# Mutating a nanobody against a HigB family toxin

The target was a type II toxin-antitoxin system HigB family toxin from Chitinophagaceae, and the starting binder was a 122-residue nanobody that found no reliable position on it. All structures and binding outcomes here were computed, not measured.

Target sequence: MRLLARPIVNDFIRKHPPASVPLNDWFRKTEKADWRDFVHVKETFNSCDGIGNDRYVFNIGGNNYCVVAMINFRARFVYIRGVLTHAEYDSMRGKLDSL

Starting nanobody: QVQLVESGGGSVQAGGSLRLSCAASGSTSSPYDMGWYRQAPGKQRELVAAITRDDNPGYADFVKGRFTISRDNAKNTVYLQMNSLKPEDTAVYYCKAALQASPEDFRLYHYWGQGTQVTVSS

Structure prediction before any mutation:
């Protein structure tokens, strides 16, 4: 997949250095993947959820972090919309699908 | 309490069809993504099909156009139409859903049904 908006992740890693390893692992797996639909995403990341409005939530570093991304399967784009701690994710009620 | 209830399993001959249903009850909100997994004896559980809240379906490669996943959000129900069934499709089929445990908890929890047996004889 082609990853877009990488600076969001770099900014999060600066604030949360322990996230570096699990987020870089997520990057490598996503760049290598050829996701044709939601099932192929789940085969790579089994805890990934589709939250609506083409947005997907990935659990990263166990339960510590999540990535919210838009995925265009036809164009093979993954557009990163946000990186959150799980505390921030829990506070984002009803807003995750508008990121 | 959230419960997923599967139905529509059974025995058919090869080339036959079955329609599985799974209803989510006890939730205060509609499920997000829903899906179907299967497990044959001595094998790992494998993803068959999944569908997002916005009706974006996906299928495992082994489905090869034989199965169709759909959902009815008004009924909190997911369906799996299985056509051209093969003996290799014999397994216990499990429903899975992502949803909130309570209105105050914004985390998505994953819930499983108890499973329904599908048997395809040659």

Residues are numbered sequentially along each chain, not by an antibody scheme. Every mutation is in the binder, and each mutant was compared with the parent, meaning the best design up to that point.

## Y109E and H110R

These mutations put opposite charges side by side in CDR3, where Y109 and H110 had no assignable contacts. The binder was predicted to hold the target about as firmly as before. It still had no settled pose, and the parent was kept.

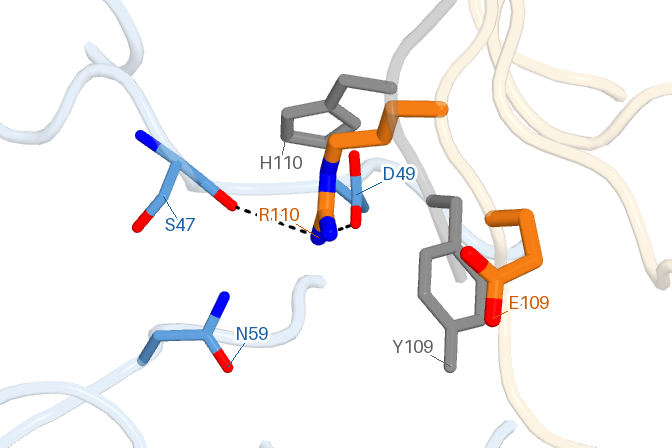
Y109E and H110R near target S47, D49 and N59, with old side chains gray, new ones orange and target residues blue. Throughout, dashed lines are the polar contacts of just the one model drawn; the description keeps to bonds found in a majority of the models.

## D54N and A98L

D54N removed a negative charge from CDR2, and A98L enlarged a CDR3 side chain; neither original residue had a known partner. The mutant underperformed the parent in predicted binding. Without a dependable pose, there were no contacts to explain why.

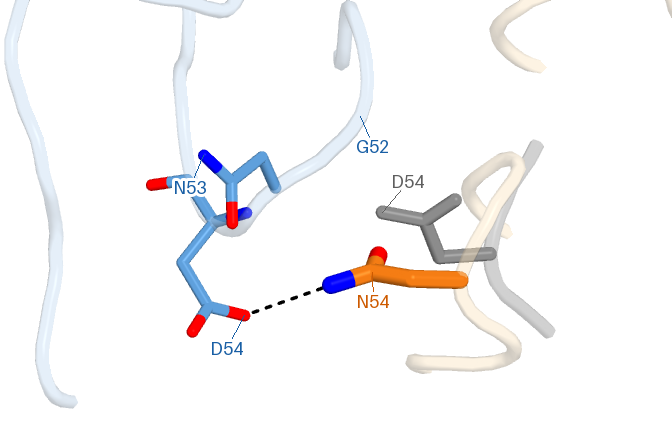
D54N near target G52, N53 and D54.

## D54Y

The same CDR2 aspartate was changed alone, to a bulky aromatic residue. This was predicted to make a poorer binder, again without a clear pose. Both mutants lacking the aspartate had lost ground, hinting that it was useful.

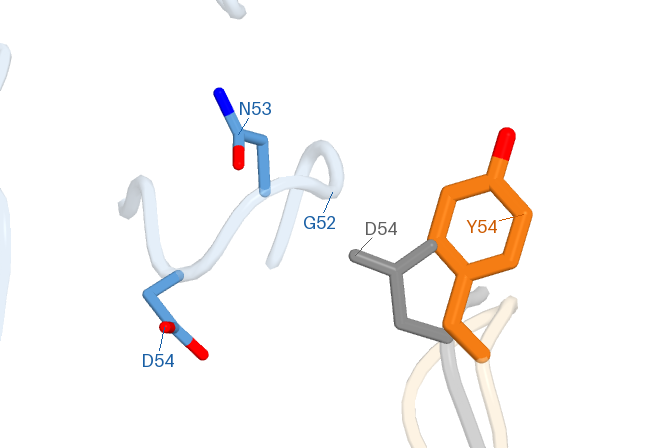
D54Y near target G52, N53 and D54.

## Y32F, G58Y and F106I

This mutant removed a hydroxyl in CDR1, added a ring in CDR2 and removed one in CDR3, all at positions with no established contacts. Predicted binding deteriorated. Placement remained uncertain, and the three effects could not be separated.

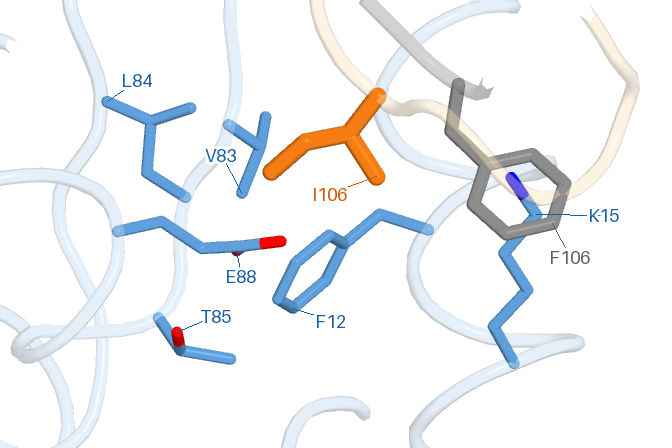
F106I near target F12, K15, L84 and E88, with the old binder superimposed on the new pose.

## D105R

This mutation reversed a charge in CDR3, at an aspartate with no defined partner. The binder was predicted to hold the target far more firmly, and the mutant became the parent.

A credible pose now appeared, with R105 lying against target D90, a helix residue, and forming a salt bridge to it. An aspartate would be repelled there, so the reversal probably turned an unfavorable approach into an anchor.

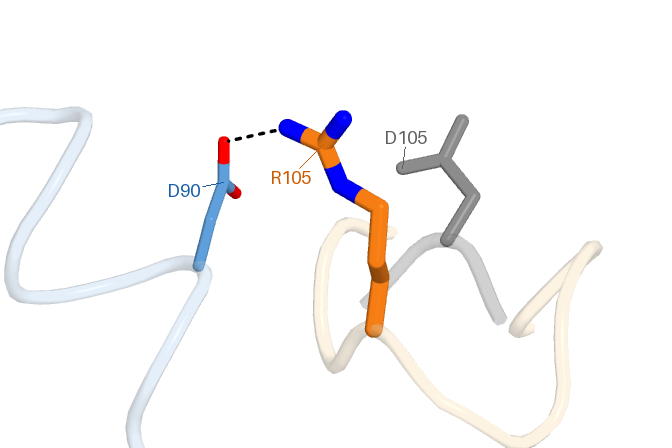
D105R beside target D90.

## Q100R and R107M

Both positions lay in CDR3. Q100 had no persistent target contact, while R107 rested on target H86 and hydrogen-bonded to it. The mutant outperformed the parent in predicted binding, and both mutations were carried forward.

M107 packed against target H86, Y89 and D90, and the backbones of binder residues 106 and 107 gained hydrogen bonds to D90. Binder D54 lost its packing on target G52, and R100 made no lasting contact. A flexible, nonpolar methionine plausibly seated the loop better on the helix, although its effect was not isolated.

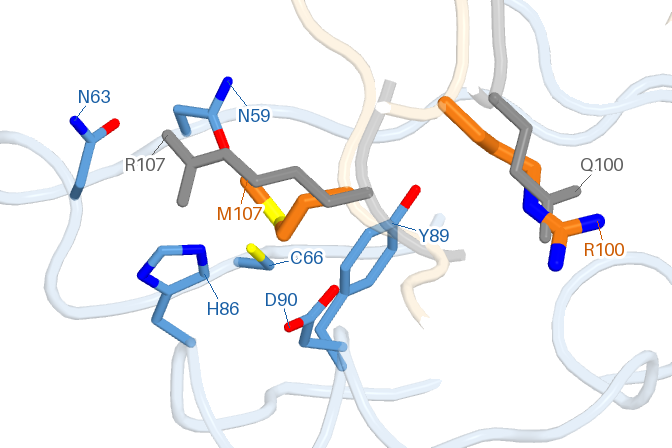
R107M and Q100R, with target H86, Y89 and D90 among the residues drawn.

## A50K and P57T

In CDR2, A50 sat against target F38 and K42, while P57 only grazed target D37. The pair was predicted to make a much poorer binder, and the defined pose disappeared. A lysine could have crowded F38 and repelled K42, though losing the rigid proline may also have mattered.

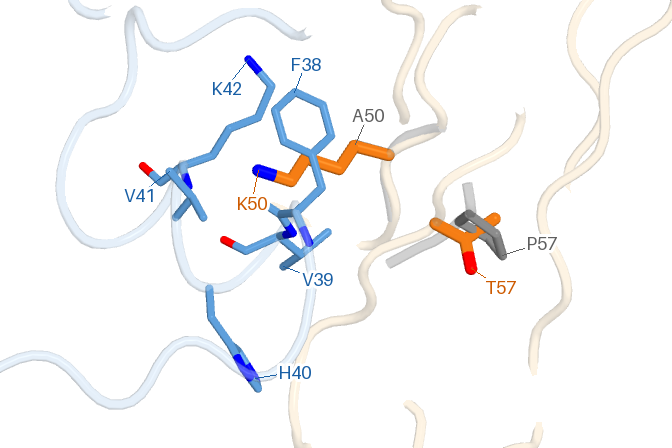
A50K and P57T near target F38, V39 and K42, with the mutant superimposed on the parent's pose.

## G58V and L108N

G58 in CDR2 brushed target D37 and V39, and L108 in CDR3 lay against target D49. Predicted binding deteriorated sharply, leaving no trustworthy pose. Valine may have been hard to fit where glycine had been, or the smaller, polar asparagine may have given up useful packing.

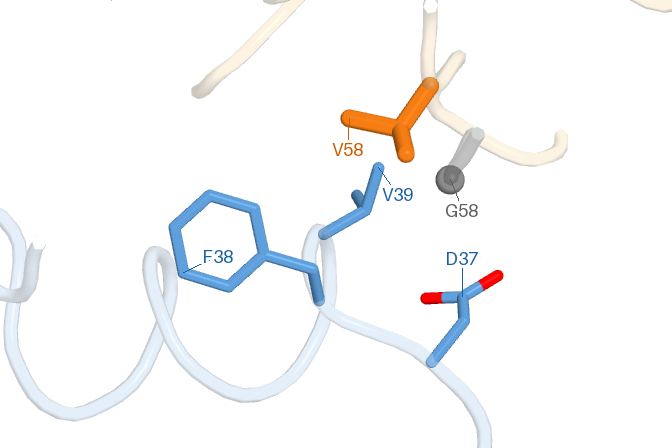
G58V near target D37, F38 and V39.

## M107Y

Tyrosine replaced the CDR3 methionine that touched target H86, Y89 and D90. The modelled binder held the target far less firmly.

Y107 packed on target N63 and H86, losing the contacts with Y89 and D90, including the backbone hydrogen bond. Elsewhere, binder D33 gained a hydrogen bond to the target G50 backbone, and binder A50 left target K42. The stiff ring apparently could not follow the helix surface as methionine had.

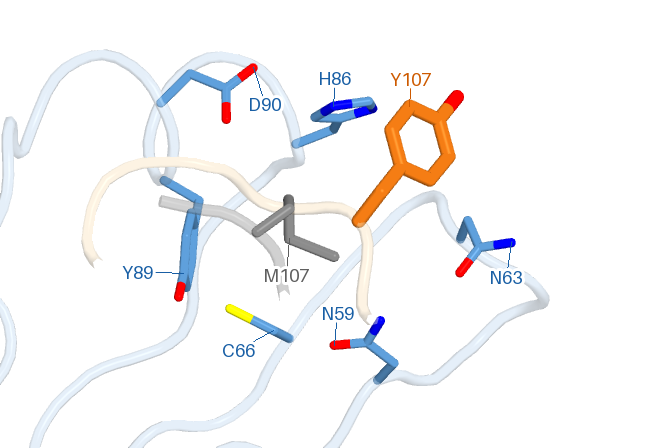
M107Y among target N63, H86, Y89 and D90.

## A50V and T52F

Both of these small CDR2 residues packed on target F38, and A50 also met target K42. In predicted binding, the mutant fell far below the parent. No convincing pose remained, suggesting that there was too little room around F38 for one or both larger side chains.

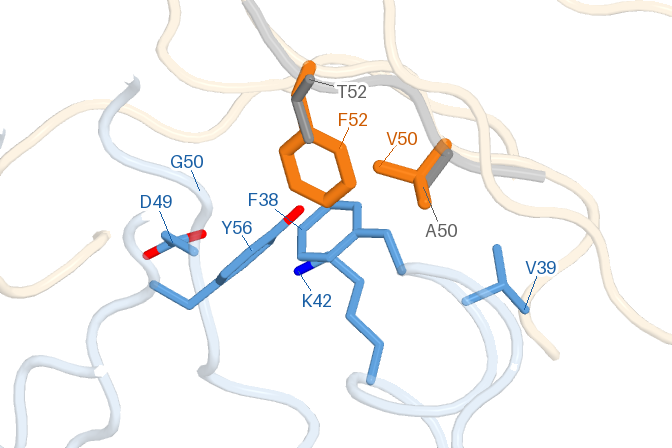
T52F and A50V near target F38, K42 and Y56, with the mutant overlaid on the parent's pose.

## G58I and Y59S

In CDR2, G58 lightly touched target D37 and V39, and the backbone of Y59 hydrogen-bonded to D37. These mutations were predicted to leave a poorer binder.

The nanobody took a different pose, with I58 against target R2 and L4 and the S59 backbone bonded to R2. Every mutant with a side chain at binder position 58 had fared worse, consistent with a preference for glycine, but each carried other mutations too.

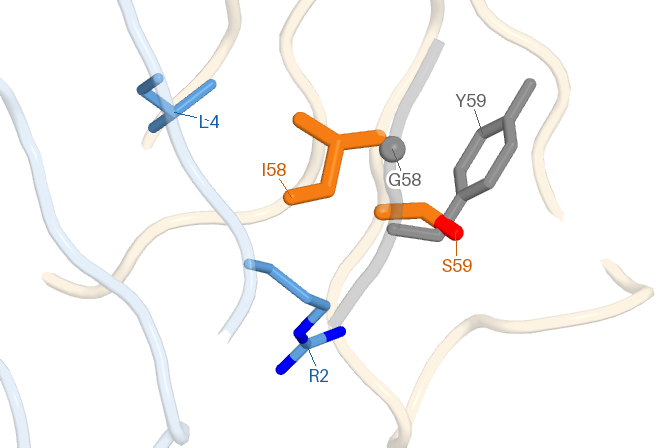
G58I and Y59S near target R2 and L4, with the old binder superimposed on the new pose.

## D33E

D33 in CDR1 packed on target F38 and D49 and formed a salt bridge with target K42, while sitting close to the like charge of D49. When it was lengthened by one methylene, predicted binding deteriorated greatly.

E33 kept the salt bridge and the F38 contact and added a hydrogen bond to the target G50 backbone, but no longer packed on D49. The pose shifted, separating binder A50 from target K42 and binder H110 from target S47. The charge was unchanged, so the extra length probably spoiled the fit.

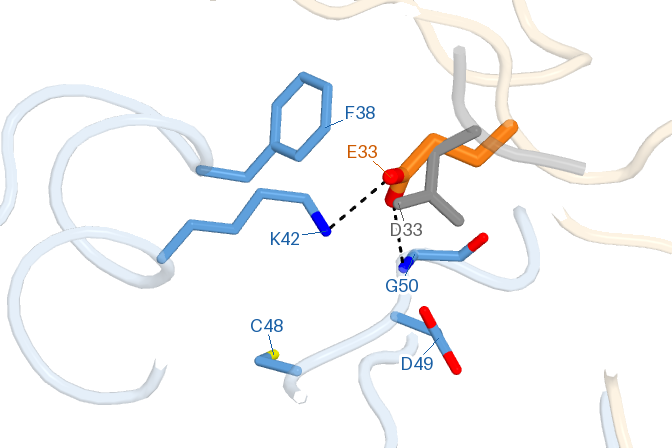
D33E among target F38, K42, D49 and G50.

## A50T and E104Q

A50 in CDR2 packed on target F38 and K42, while E104 in CDR3 made only glancing contact with target D90. With both mutations, the binder was expected to hold the target much less firmly.

T50 touched K42 but lost F38, and Q104 still only skimmed D90. Binder D33 and K96 gained contacts, but CDR2 lost hydrogen bonds to target N53 and D37. The branched threonine may have displaced CDR2. All three larger residues at binder position 50 had accompanied large predicted losses, though none was tested alone.

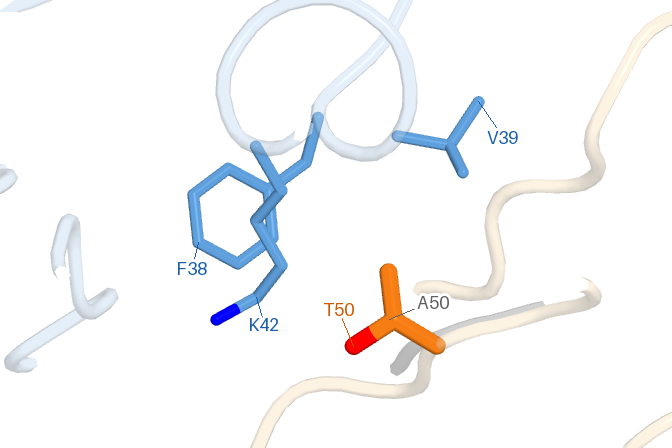
A50T near target F38, V39 and K42.

## D33G

This mutation removed the CDR1 side chain that met target F38, K42 and D49. The mutant's predicted binding fell well short of the parent's.

G33 barely reached D49, and in CDR3, F106 and M107 lost packing on target M92 and D90, respectively. Since both lengthening and removing the side chain were costly, aspartate seemed to be the size that fitted.

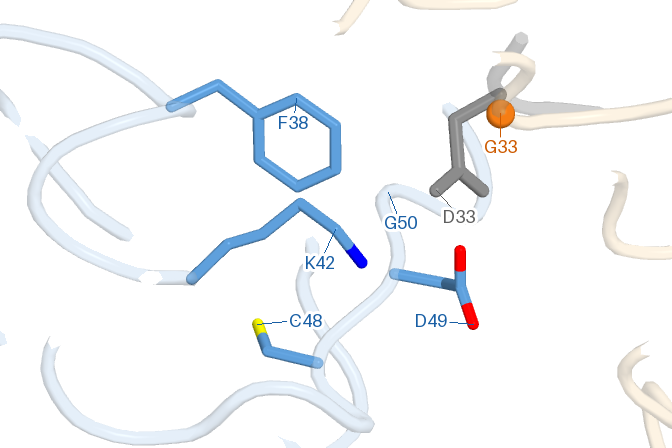
D33G among target F38, K42, D49 and G50.

## M34W and N56R

M34 in CDR1 had no regular target contact, and N56 in CDR2 just reached target D54. The pair was predicted to make a better binder, and this mutant became the parent.

R56 formed a salt bridge with target D54, while W34 made no stable contact. Binder T52 gained packing on target G50 and Y56, and binder D33 bonded to the G50 backbone. Binder D33 and A50 both let go of target K42, so that salt bridge was apparently dispensable. The new charge pair was a plausible source of the gain, but tryptophan could have helped indirectly.

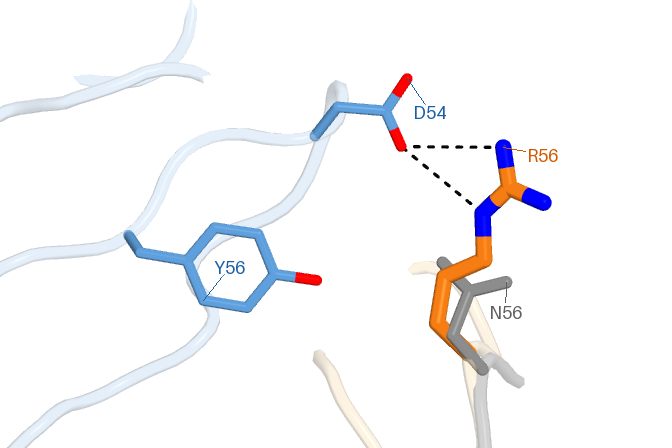
N56R beside target D54 and Y56.

## S29F, A101P and F106L

S29 in CDR1 and A101 in CDR3 had no consistent target contacts. F106 in CDR3 packed on target D90, R93 and G94, with its backbone bonded to D90. Predicted binding improved, and all three mutations were kept.

L106 preserved that bond and nestled against target Y89, D90, M92, R93 and L96, while binder R53 lost a salt bridge to target D97. F29 and P101 formed no steady contacts, although proline might have stiffened the loop. This mutant alone could not show which change helped.

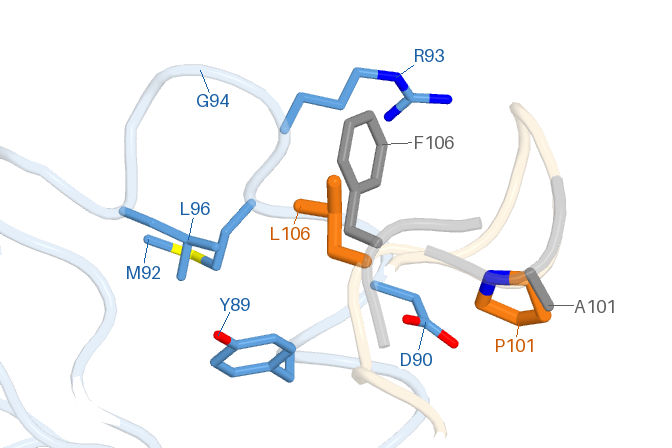
F106L and A101P, with target Y89, D90, M92, R93 and L96.

## D54N and L106I

Binder D54 in CDR2 packed on target G52 and hydrogen-bonded to the backbone of target N53 and D54, despite the latter's like charge. L106 in CDR3 occupied the patch from target Y89 to L96. The mutant was predicted to hold the target less firmly.

N54 kept G52 and a hydrogen bond to target D54 but lost the bond to N53, while I106 lost M92 and L96. Either change could have been responsible. Aspartate's backbone hydrogen bonds may have been worth more than relief from charge repulsion.

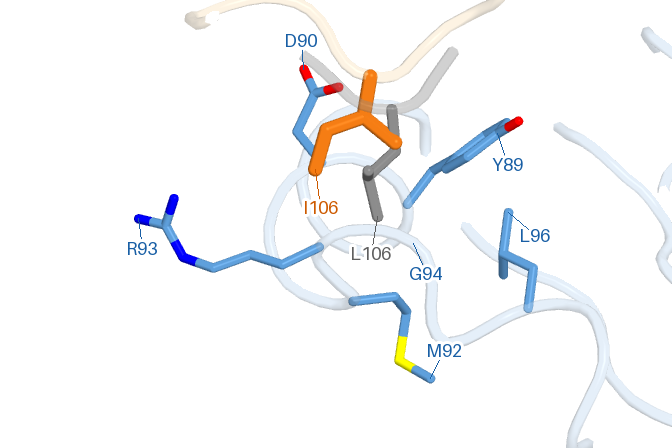
L106I among target Y89, D90, M92, R93 and L96.

## L106F

This mutation restored phenylalanine in CDR3, replacing the leucine that touched target Y89, D90, M92, R93 and L96. Predicted binding paralleled that of the parent, which was retained.

F106 traded M92 and L96 for target G94 and kept the backbone bond to D90. The patch evidently accepted either residue, so the earlier gain probably came from S29F, A101P or both, for reasons the contacts did not reveal.

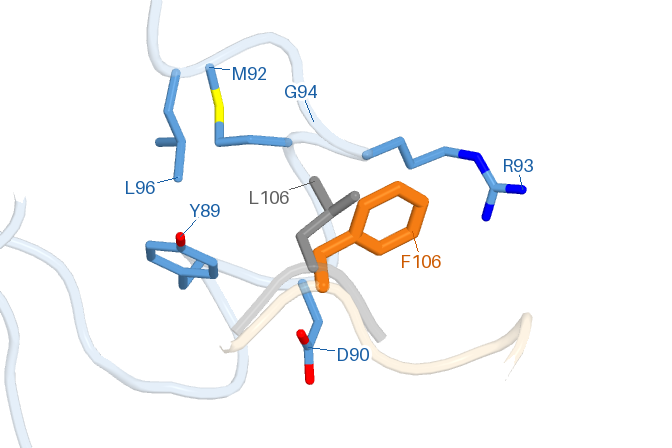
L106F among target Y89, D90, M92, R93, G94 and L96.

## The resulting design

The best design carried S29F, M34W, N56R, Q100R, A101P, D105R, F106L and R107M. It had a confidently modelled interface and was predicted to bind far better than the starting nanobody.

Final nanobody: QVQLVESGGGSVQAGGSLRLSCAASGSTFSPYDWGWYRQAPGKQRELVAAITRDDRPGYADFVKGRFTISRDNAKNTVYLQMNSLKPEDTAVYYCKAALRPSPERLMLYHYWGQGTQVTVSS

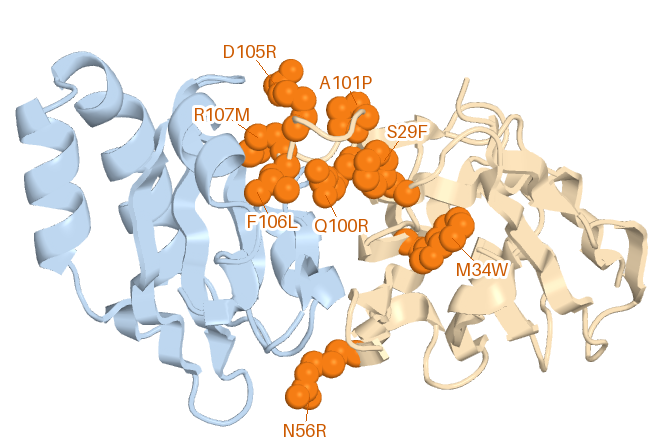
The final complex, with the target pale blue, the binder pale orange and the side chains that differ from the start as orange spheres.

## What this target wants from a binder

The predictions favored anchoring CDR3 on target D90, with arginine at binder position 105 and backbone hydrogen bonds from 106 and 107. Leucine or phenylalanine suited 106, and flexible methionine suited 107, against target H86 and Y89. Binder L108 and H110 added contacts with target D49.

Around target F38 and the strand from D49 to G52, the predictions favored a close fit: aspartate at binder position 33 and, on evidence from combined mutations, small residues at 50 and 52 and glycine at 58. At the target loop containing N53 and D54, they favored aspartate at binder 54 for backbone hydrogen bonds and probably arginine at 56 for a salt bridge. Framework L47 and D61 also met the target, at V39 and K42 and at R36 and H40, but were never varied.

The changes to avoid, by these predictions, were a negative charge at binder position 105, tyrosine at 107, a longer or absent side chain at 33, and added bulk facing target F38. A new hydrogen bond did not make up for disturbing the fit around it.